# Side-chain preferences of a minibinder against a RelE/ParE family toxin

An aspartate stands directly beside a patch of leucine and valine side chains on a helical face of the target, a type II toxin-antitoxin system RelE/ParE family toxin from Pseudomonadota. A binder covering this face must therefore accommodate charge and nonpolar surface within the same turn of helix.

The target sequence is: MPELEWTELARADLLAIVDYISDDNPDAAQRLKDDIEAKTAKLSEYPKLYRPGRILGTRELVVWANYVIVYSEDPFVVRILRVLHAAQQWPPAAAVSSSNPASQ

The starting design, a 63-residue minibinder, is: MSKKEEKKKRKKKYRKVIRETQAQMKAKKAEVKAEGGQPTAAQADELLELKLKLIHAKKMHAQ

In silico complex, binder last:
Amino acid sequence: MPELEWTELARADLLAIVDYISDDNPDAAQRLKDDIEAKTAKLSEYPKLYRPGRILGTRELVVWANYVIVYSEDPFVVRILRVLHAAQQWPPAAAVSSSNPASQ
Amino acid sequence: MSKKEEKKKRKKKYRKVIRETQAQMKAKKAEVKAEGGQPTAAQADELLELKLKLIHAKKMHAQ
């Protein structure tokens, strides 16, 4: 089973989301954090469960309909790359310019 | 100790926890800002733990 890792940026993403929700609904913020951790923890068992993502080499897991976990996987590691609200721009403008349309 | 006295003691305890936690978060956020505004993994983890502690303390204070 591959190891599970969270990137520095993904940890910052999670903090920002929890912080934002907790202003209005602290119980929802706790529940979202718990659900994200539970679903990402299962990716070690099922790394290819979710569909290929918008960026080549990634996959996307949707939580609560509106939160997208962007991750990559290989035989040794599942790496959580980003935690995004569905309204946020993804891919970033720089990553889109580096994408290879022929590879999709 | 009466129920009123116990509630007053609990509110005083958690008001102190709230103030201390908020001060710790402010200090850590200032550190992040001074370093370019992007938290490291350790800073993000610590701020998340402090946020959850603050949520709990506010809930206990309001009881």

All structures here, and all verdicts on whether binding improves, declines or holds, come from computation rather than measurement.

The starting design meets the target mainly through its second helix. Binder P39, in the preceding loop, rests on target A12, while binder A41, A44 and D45 engage target E8 and R11. Binder L47 and L48 cover target L14, L15 and V18, and binder K51 pairs with the aspartate, target D19. Further along, binder L52, I55 and K59 reach target K33, S22, P26 and D27. Each candidate is made from, and compared with, the best design so far, called the current lead.

## 1. I55V

The I55V mutation sharply lowers predicted affinity. Binder I55, in the second helix, lies against target S22 and P26, whereas the valine variant cannot be placed reliably on the target. Valine keeps the branched shape but is a carbon shorter, so reach may matter here. The starting design remains the current lead.

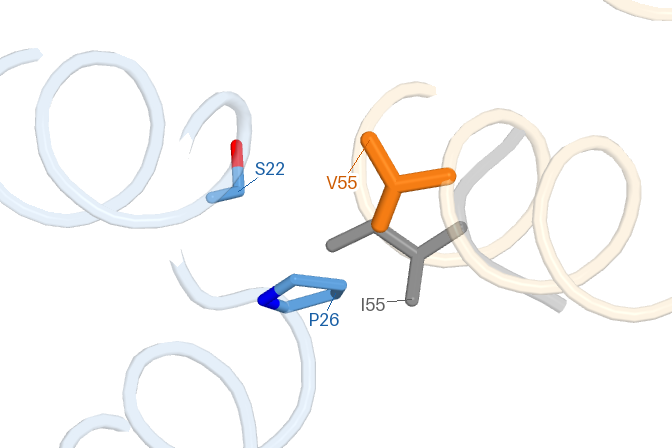
I55V near target S22 and P26, with the old side chain in gray, the new one in orange and target residues in blue. These views use one predicted model apiece and draw its polar contacts as dashes; the description keeps to bonds found in a majority of the models.

## 2. M25K

Introducing M25K greatly decreases the binder's predicted affinity. Binder M25, in the first helix, has no consistent contact with the target, and the lysine variant yields no dependable model of the complex. With no evident contact to lose, the interface offers no explanation. The mutation is not kept.

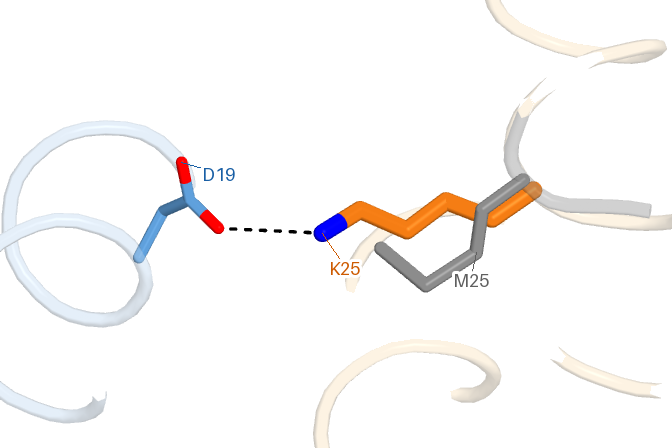
M25K shown with target D19.

## 3. K29R

Predicted affinity for the K29R variant goes up by a wide margin. Binder K29, also in the first helix, only grazes target D19, but arginine forms a salt bridge with it. The charge is unchanged, so the gain probably comes from arginine's longer reach and its flat guanidinium group, which pairs well with a carboxylate. This candidate becomes the current lead.

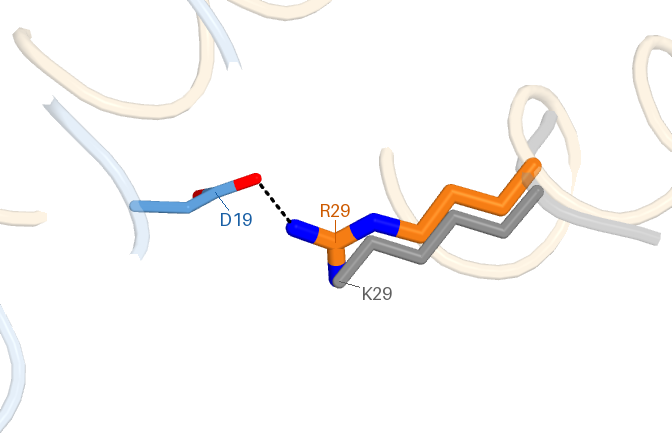
K29R shown with target D19.

## 4. K59I

Set against the current lead, the K59I variant is predicted to bind far more weakly. Binder K59, near the end of the second helix, forms a salt bridge with target D27, and with isoleucine no trustworthy binding arrangement emerges. This particular design may rely on that charge pair to secure the helix end. Lysine stays.

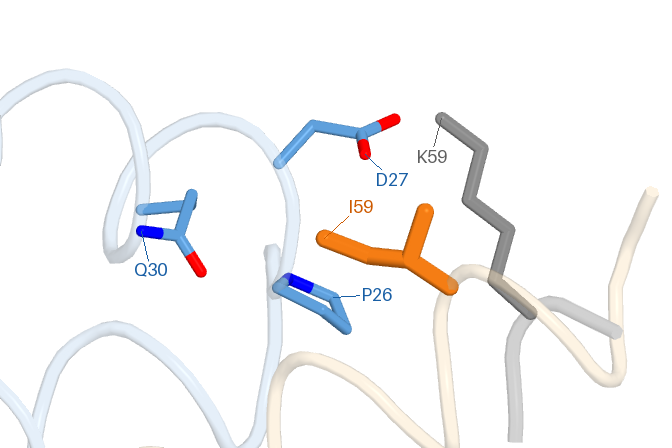
K59I shown with target P26, D27 and Q30.

## 5. I55V

Owing to I55V, now made alongside R29, the modelled complex weakens greatly. This time the contacts can be read: isoleucine touches target S22 and P26, while valine retains only P26. The result supports the idea that the shorter side chain fills this space less well. The current lead is unchanged.

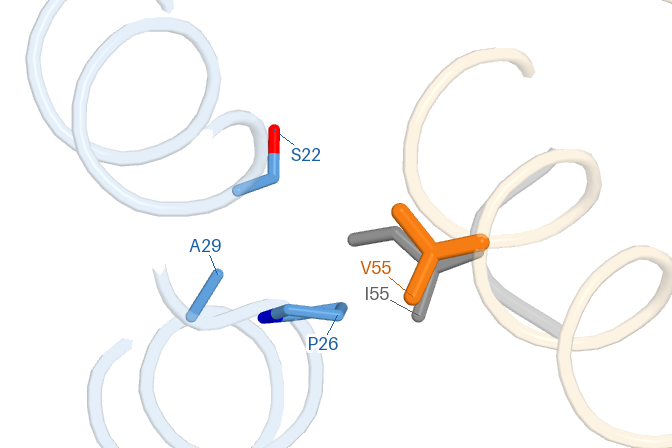
I55V shown with target S22, P26 and A29.

## 6. L52M

Judged against the current lead, the L52M variant has a firmer predicted hold on the target. Binder L52, midway along the second helix, lies against target Q30 and K33. Methionine keeps only K33, and binder I55 also loses touch with target S22, so the contacts do not account for the gain. A flexible, unbranched side chain may simply settle more easily along the hydrocarbon part of the target lysine. M52 is carried forward.

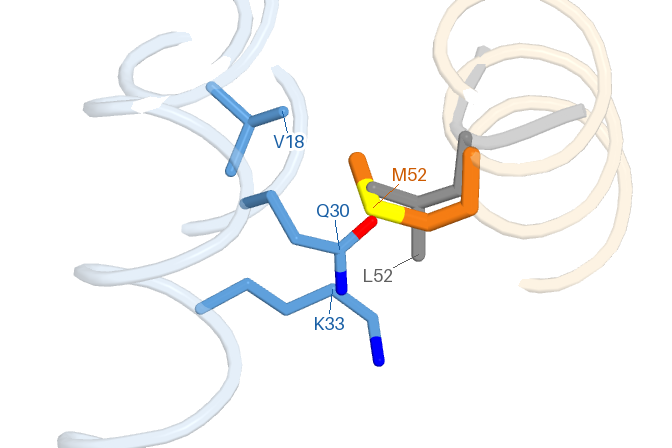
L52M shown with target V18, Q30 and K33.

## 7. I55V

In the design carrying M52, I55V again lowers predicted affinity steeply. Isoleucine and valine both contact just target P26 here, so the loss of S22 cannot be the general explanation. The extra carbon may improve the closeness of fit or help the helix, which valine supports less well. Isoleucine is retained.

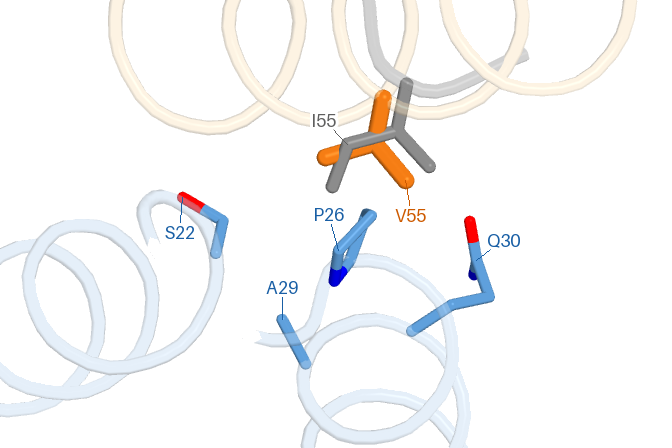
I55V shown with target S22, P26, A29 and Q30.

## 8. L47N and K59P

Introducing L47N and K59P together causes a large decrease in predicted affinity. In the current lead, binder L47 rests on target L15 and binder K59 only brushes target D27; the variant's position on the target is uncertain. Asparagine puts a polar amide against a nonpolar side chain, and proline interrupts helical hydrogen bonding. Either could be responsible, and neither is kept.

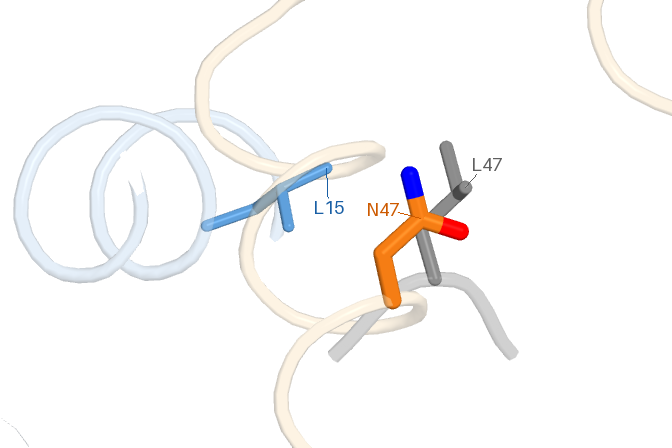
L47N shown with target L15, with the variant laid onto the earlier design's pose.

## 9. L48M and K51V

Predicted affinity for the variant carrying L48M and K51V goes up. At binder position 48, methionine touches the same target residues as leucine: L14, L15, V18 and K33. At position 51, valine remains against target D19 but gives up lysine's salt bridge to it and a hydrogen bond to target S22. Binder I55 regains S22, while binder D45 packs less against target R11.

Since binder R29 also pairs with D19, the lysine may be dispensable, and a compact nonpolar residue may suit the edge of the hydrophobic patch. This candidate cannot separate the mutations' contributions, and both enter the current lead.

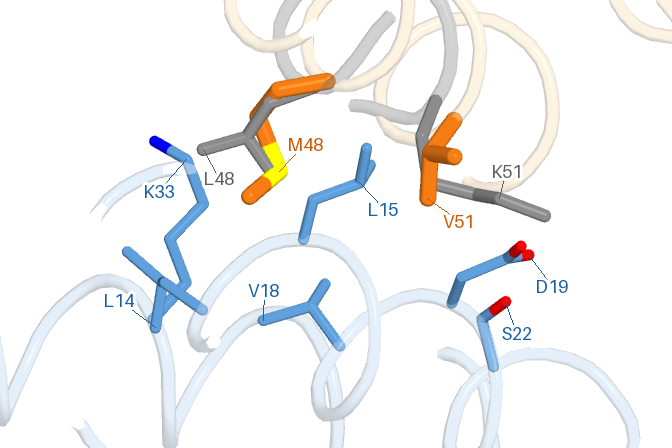
L48M and K51V shown with target L14, L15, V18, D19, S22 and K33.

## 10. A41M and M48A

With A41M and M48A, the variant is predicted to bind much more weakly than the current lead. Binder A41 sits against target E8 and binder M48 spans target L14, L15, V18 and K33, but the variant finds no convincing placement. Alanine probably leaves the central patch uncovered, while methionine could crowd the start of the helix. The blame cannot be apportioned, and both mutations are dropped.

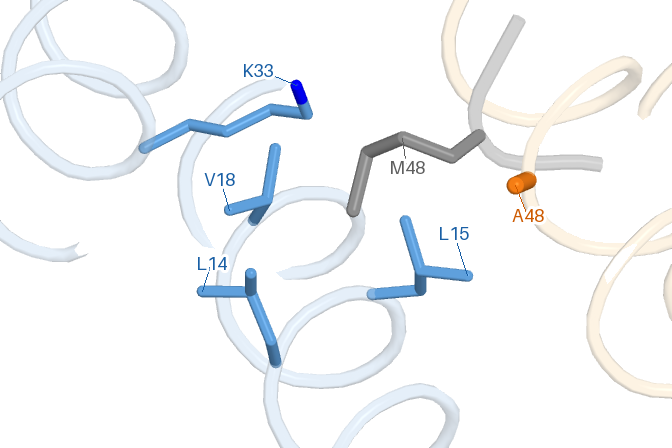
M48A shown with target L14, L15, V18 and K33.

## 11. M25K and K59I

Owing to M25K and K59I together, the modelled complex strengthens. Binder M25 only skims target D19, whereas lysine forms a salt bridge with it. Binder K59 is by now a marginal contact for target D27, and isoleucine lies against both P26 and D27. Elsewhere, binder A41 gains target R11, binder I55 gains target A29 and binder K58 gains target P26, although binder M52 loses a contact with target Q30.

Each mutation fares very poorly alone in an earlier design, so context evidently matters. Plausibly, K59 no longer has a salt bridge to sacrifice, and the removal of K51 leaves D19 more receptive to another cation. The mutations may also depend on each other. Both are carried forward.

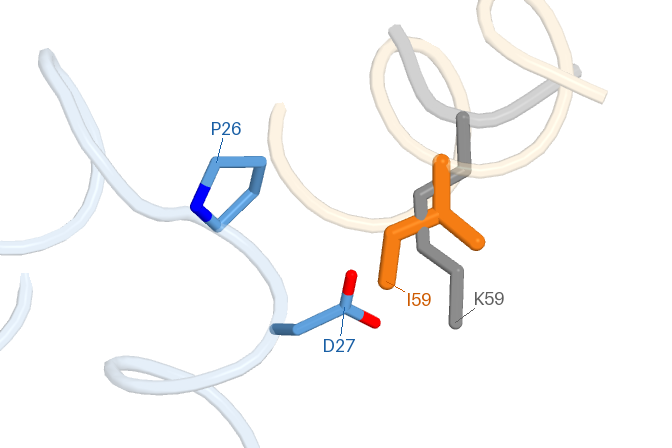
K59I shown with target P26 and D27.

## 12. K25E and K58R

Judged against the current lead, the variant with K25E and K58R has a looser predicted hold. Glutamate at binder position 25 replaces the salt bridge to target D19 with a close approach of negative charges. Arginine at binder position 58 rests on target P26 just as lysine does. Repulsion is the likelier cause, although neither mutation is tested alone. The current lead stands.

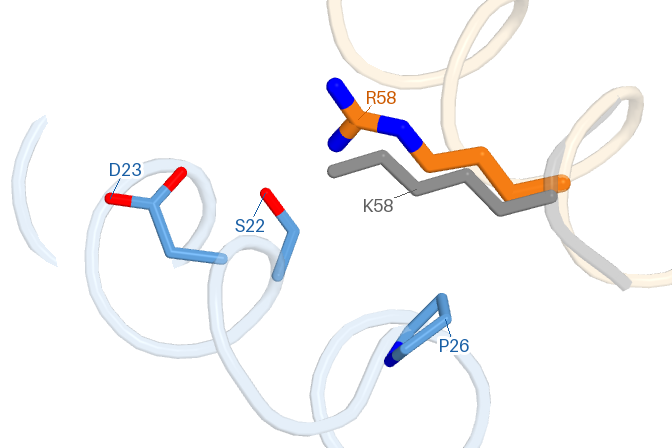
K58R shown with target S22, D23 and P26.

## 13. M48L

The M48L reversion leaves predicted affinity about the same. Leucine still covers target L14, L15 and V18, but loses target K33, and binder A41 loses target R11. Covering the nonpolar patch therefore seems to be this position's main job. The tie also suggests that K51V drives the gain in candidate 9, although the background has since changed. M48 stays.

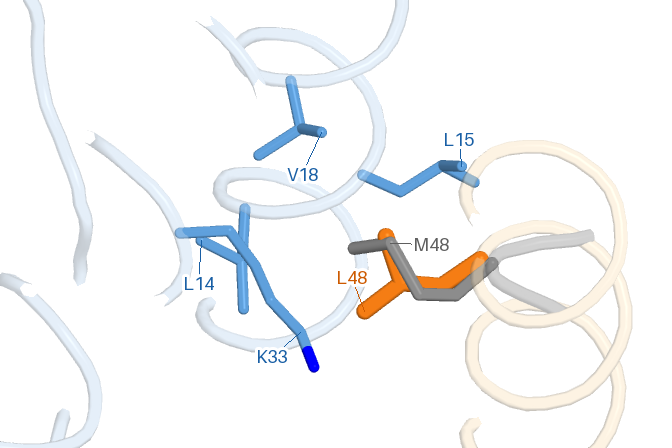
M48L shown with target L14, L15, V18 and K33.

## 14. L47R and M48L

Introducing L47R with M48L decreases predicted affinity. Arginine still lies against target L15, and L48 again covers target L14, L15 and V18 without K33. Binder K25 adds packing against target D19 and binder M52 regains target Q30, but binder R29 loses its salt bridge to D19. Because M48L alone is roughly neutral, L47R is the probable cause, perhaps because a charged side chain suits L15 poorly and disturbs the nearby pairing. The candidate is set aside.

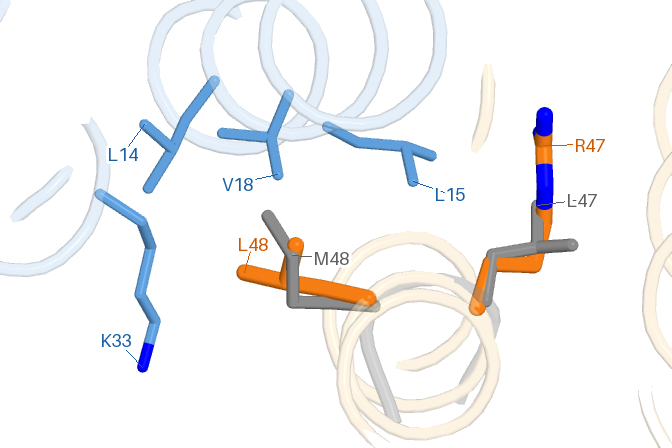
M48L and L47R shown with target L14, L15, V18 and K33.

## 15. L47I and M48R

Predicted affinity for the variant combining L47I and M48R goes down. Isoleucine at binder position 47 makes only slight contact with target L15. Arginine at 48 keeps L15 but leaves target L14, V18 and K33 and lies against target R11, bringing positive charges together. Binder V51 picks up L15, but binder P39 loses target A12, and binder A41 and A44 lose R11. Repulsion and poorer coverage of the patch may both contribute. Neither mutation is kept.

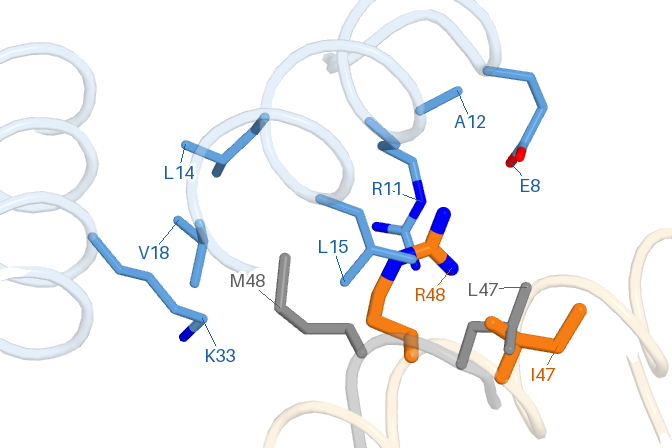
M48R and L47I shown with target E8, R11, A12, L14, L15, V18 and K33.

## 16. M48Y

Compared with the current lead, the M48Y variant is predicted to bind far more weakly. Tyrosine lies against target K33 and hydrogen-bonds to it, but abandons target L14, L15 and V18. Binder V51 gains target L15 and binder K58 forms a salt bridge with target D23, while binder P39, A41 and A44 lose their contacts with target A12 and R11. The rigid ring seems to fit the patch badly and displace the start of the helix, at a cost the new polar contacts do not repay. Methionine is retained.

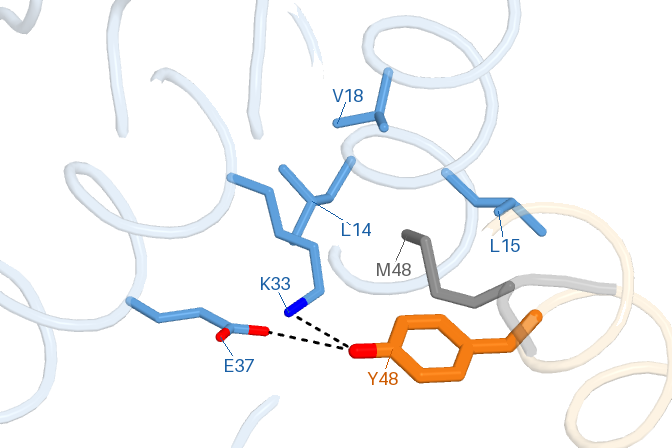
M48Y shown with target L14, L15, V18, K33 and E37.

## The resulting design

The best design overall is candidate 11, which carries M25K, K29R, L48M, K51V, L52M and K59I. It is predicted to bind far better than the starting design, and its interface is modelled with confidence.

Its sequence is: MSKKEEKKKRKKKYRKVIRETQAQKKAKRAEVKAEGGQPTAAQADELMELVMKLIHAKIMHAQ

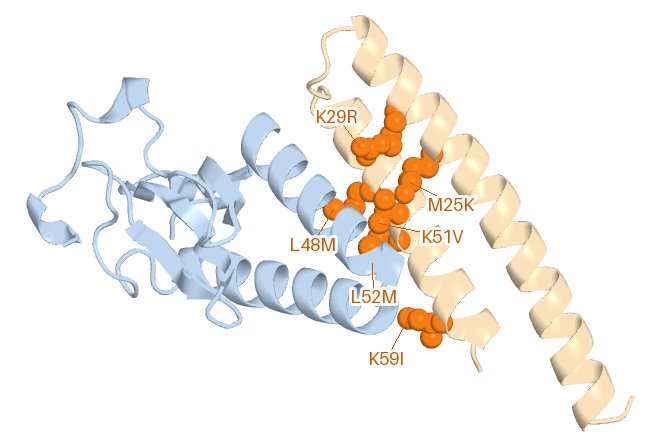
The whole final complex, with the target in pale blue, the binder in pale orange and side chains that differ from the start as orange spheres.

## What the target asks of a binder

At the centre, the predictions favor nonpolar cover for target L14, L15 and V18: methionine or leucine at binder position 48, and leucine at 47. Tyrosine at 48 is strongly disfavored. Alanine or arginine at 48, and asparagine, arginine or isoleucine at 47, appear only in paired mutations, all predicted to weaken binding.

Target D19 is best met by positive charge from the binder's first helix. The predictions favor arginine at 29 and, in the later design, lysine at 25, with valine at 51 resting against target V18 and D19. An acidic residue at 25 appears best avoided.

Toward the end of the second helix, the predictions favor methionine at binder position 52 against target K33, and isoleucine at 55 against target S22, P26 and A29; valine at 55 is costly in every background tried. Binder K58 and I59 enclose target P26, though I59 is favored only in the later design and in company with K25.

At the opposite end, binder P39, A41 and A44 stay close to target A12, E8 and R11, and binder D45 forms a salt bridge with R11. The predictions favor preserving this close fit and keeping positive charge away from that arginine.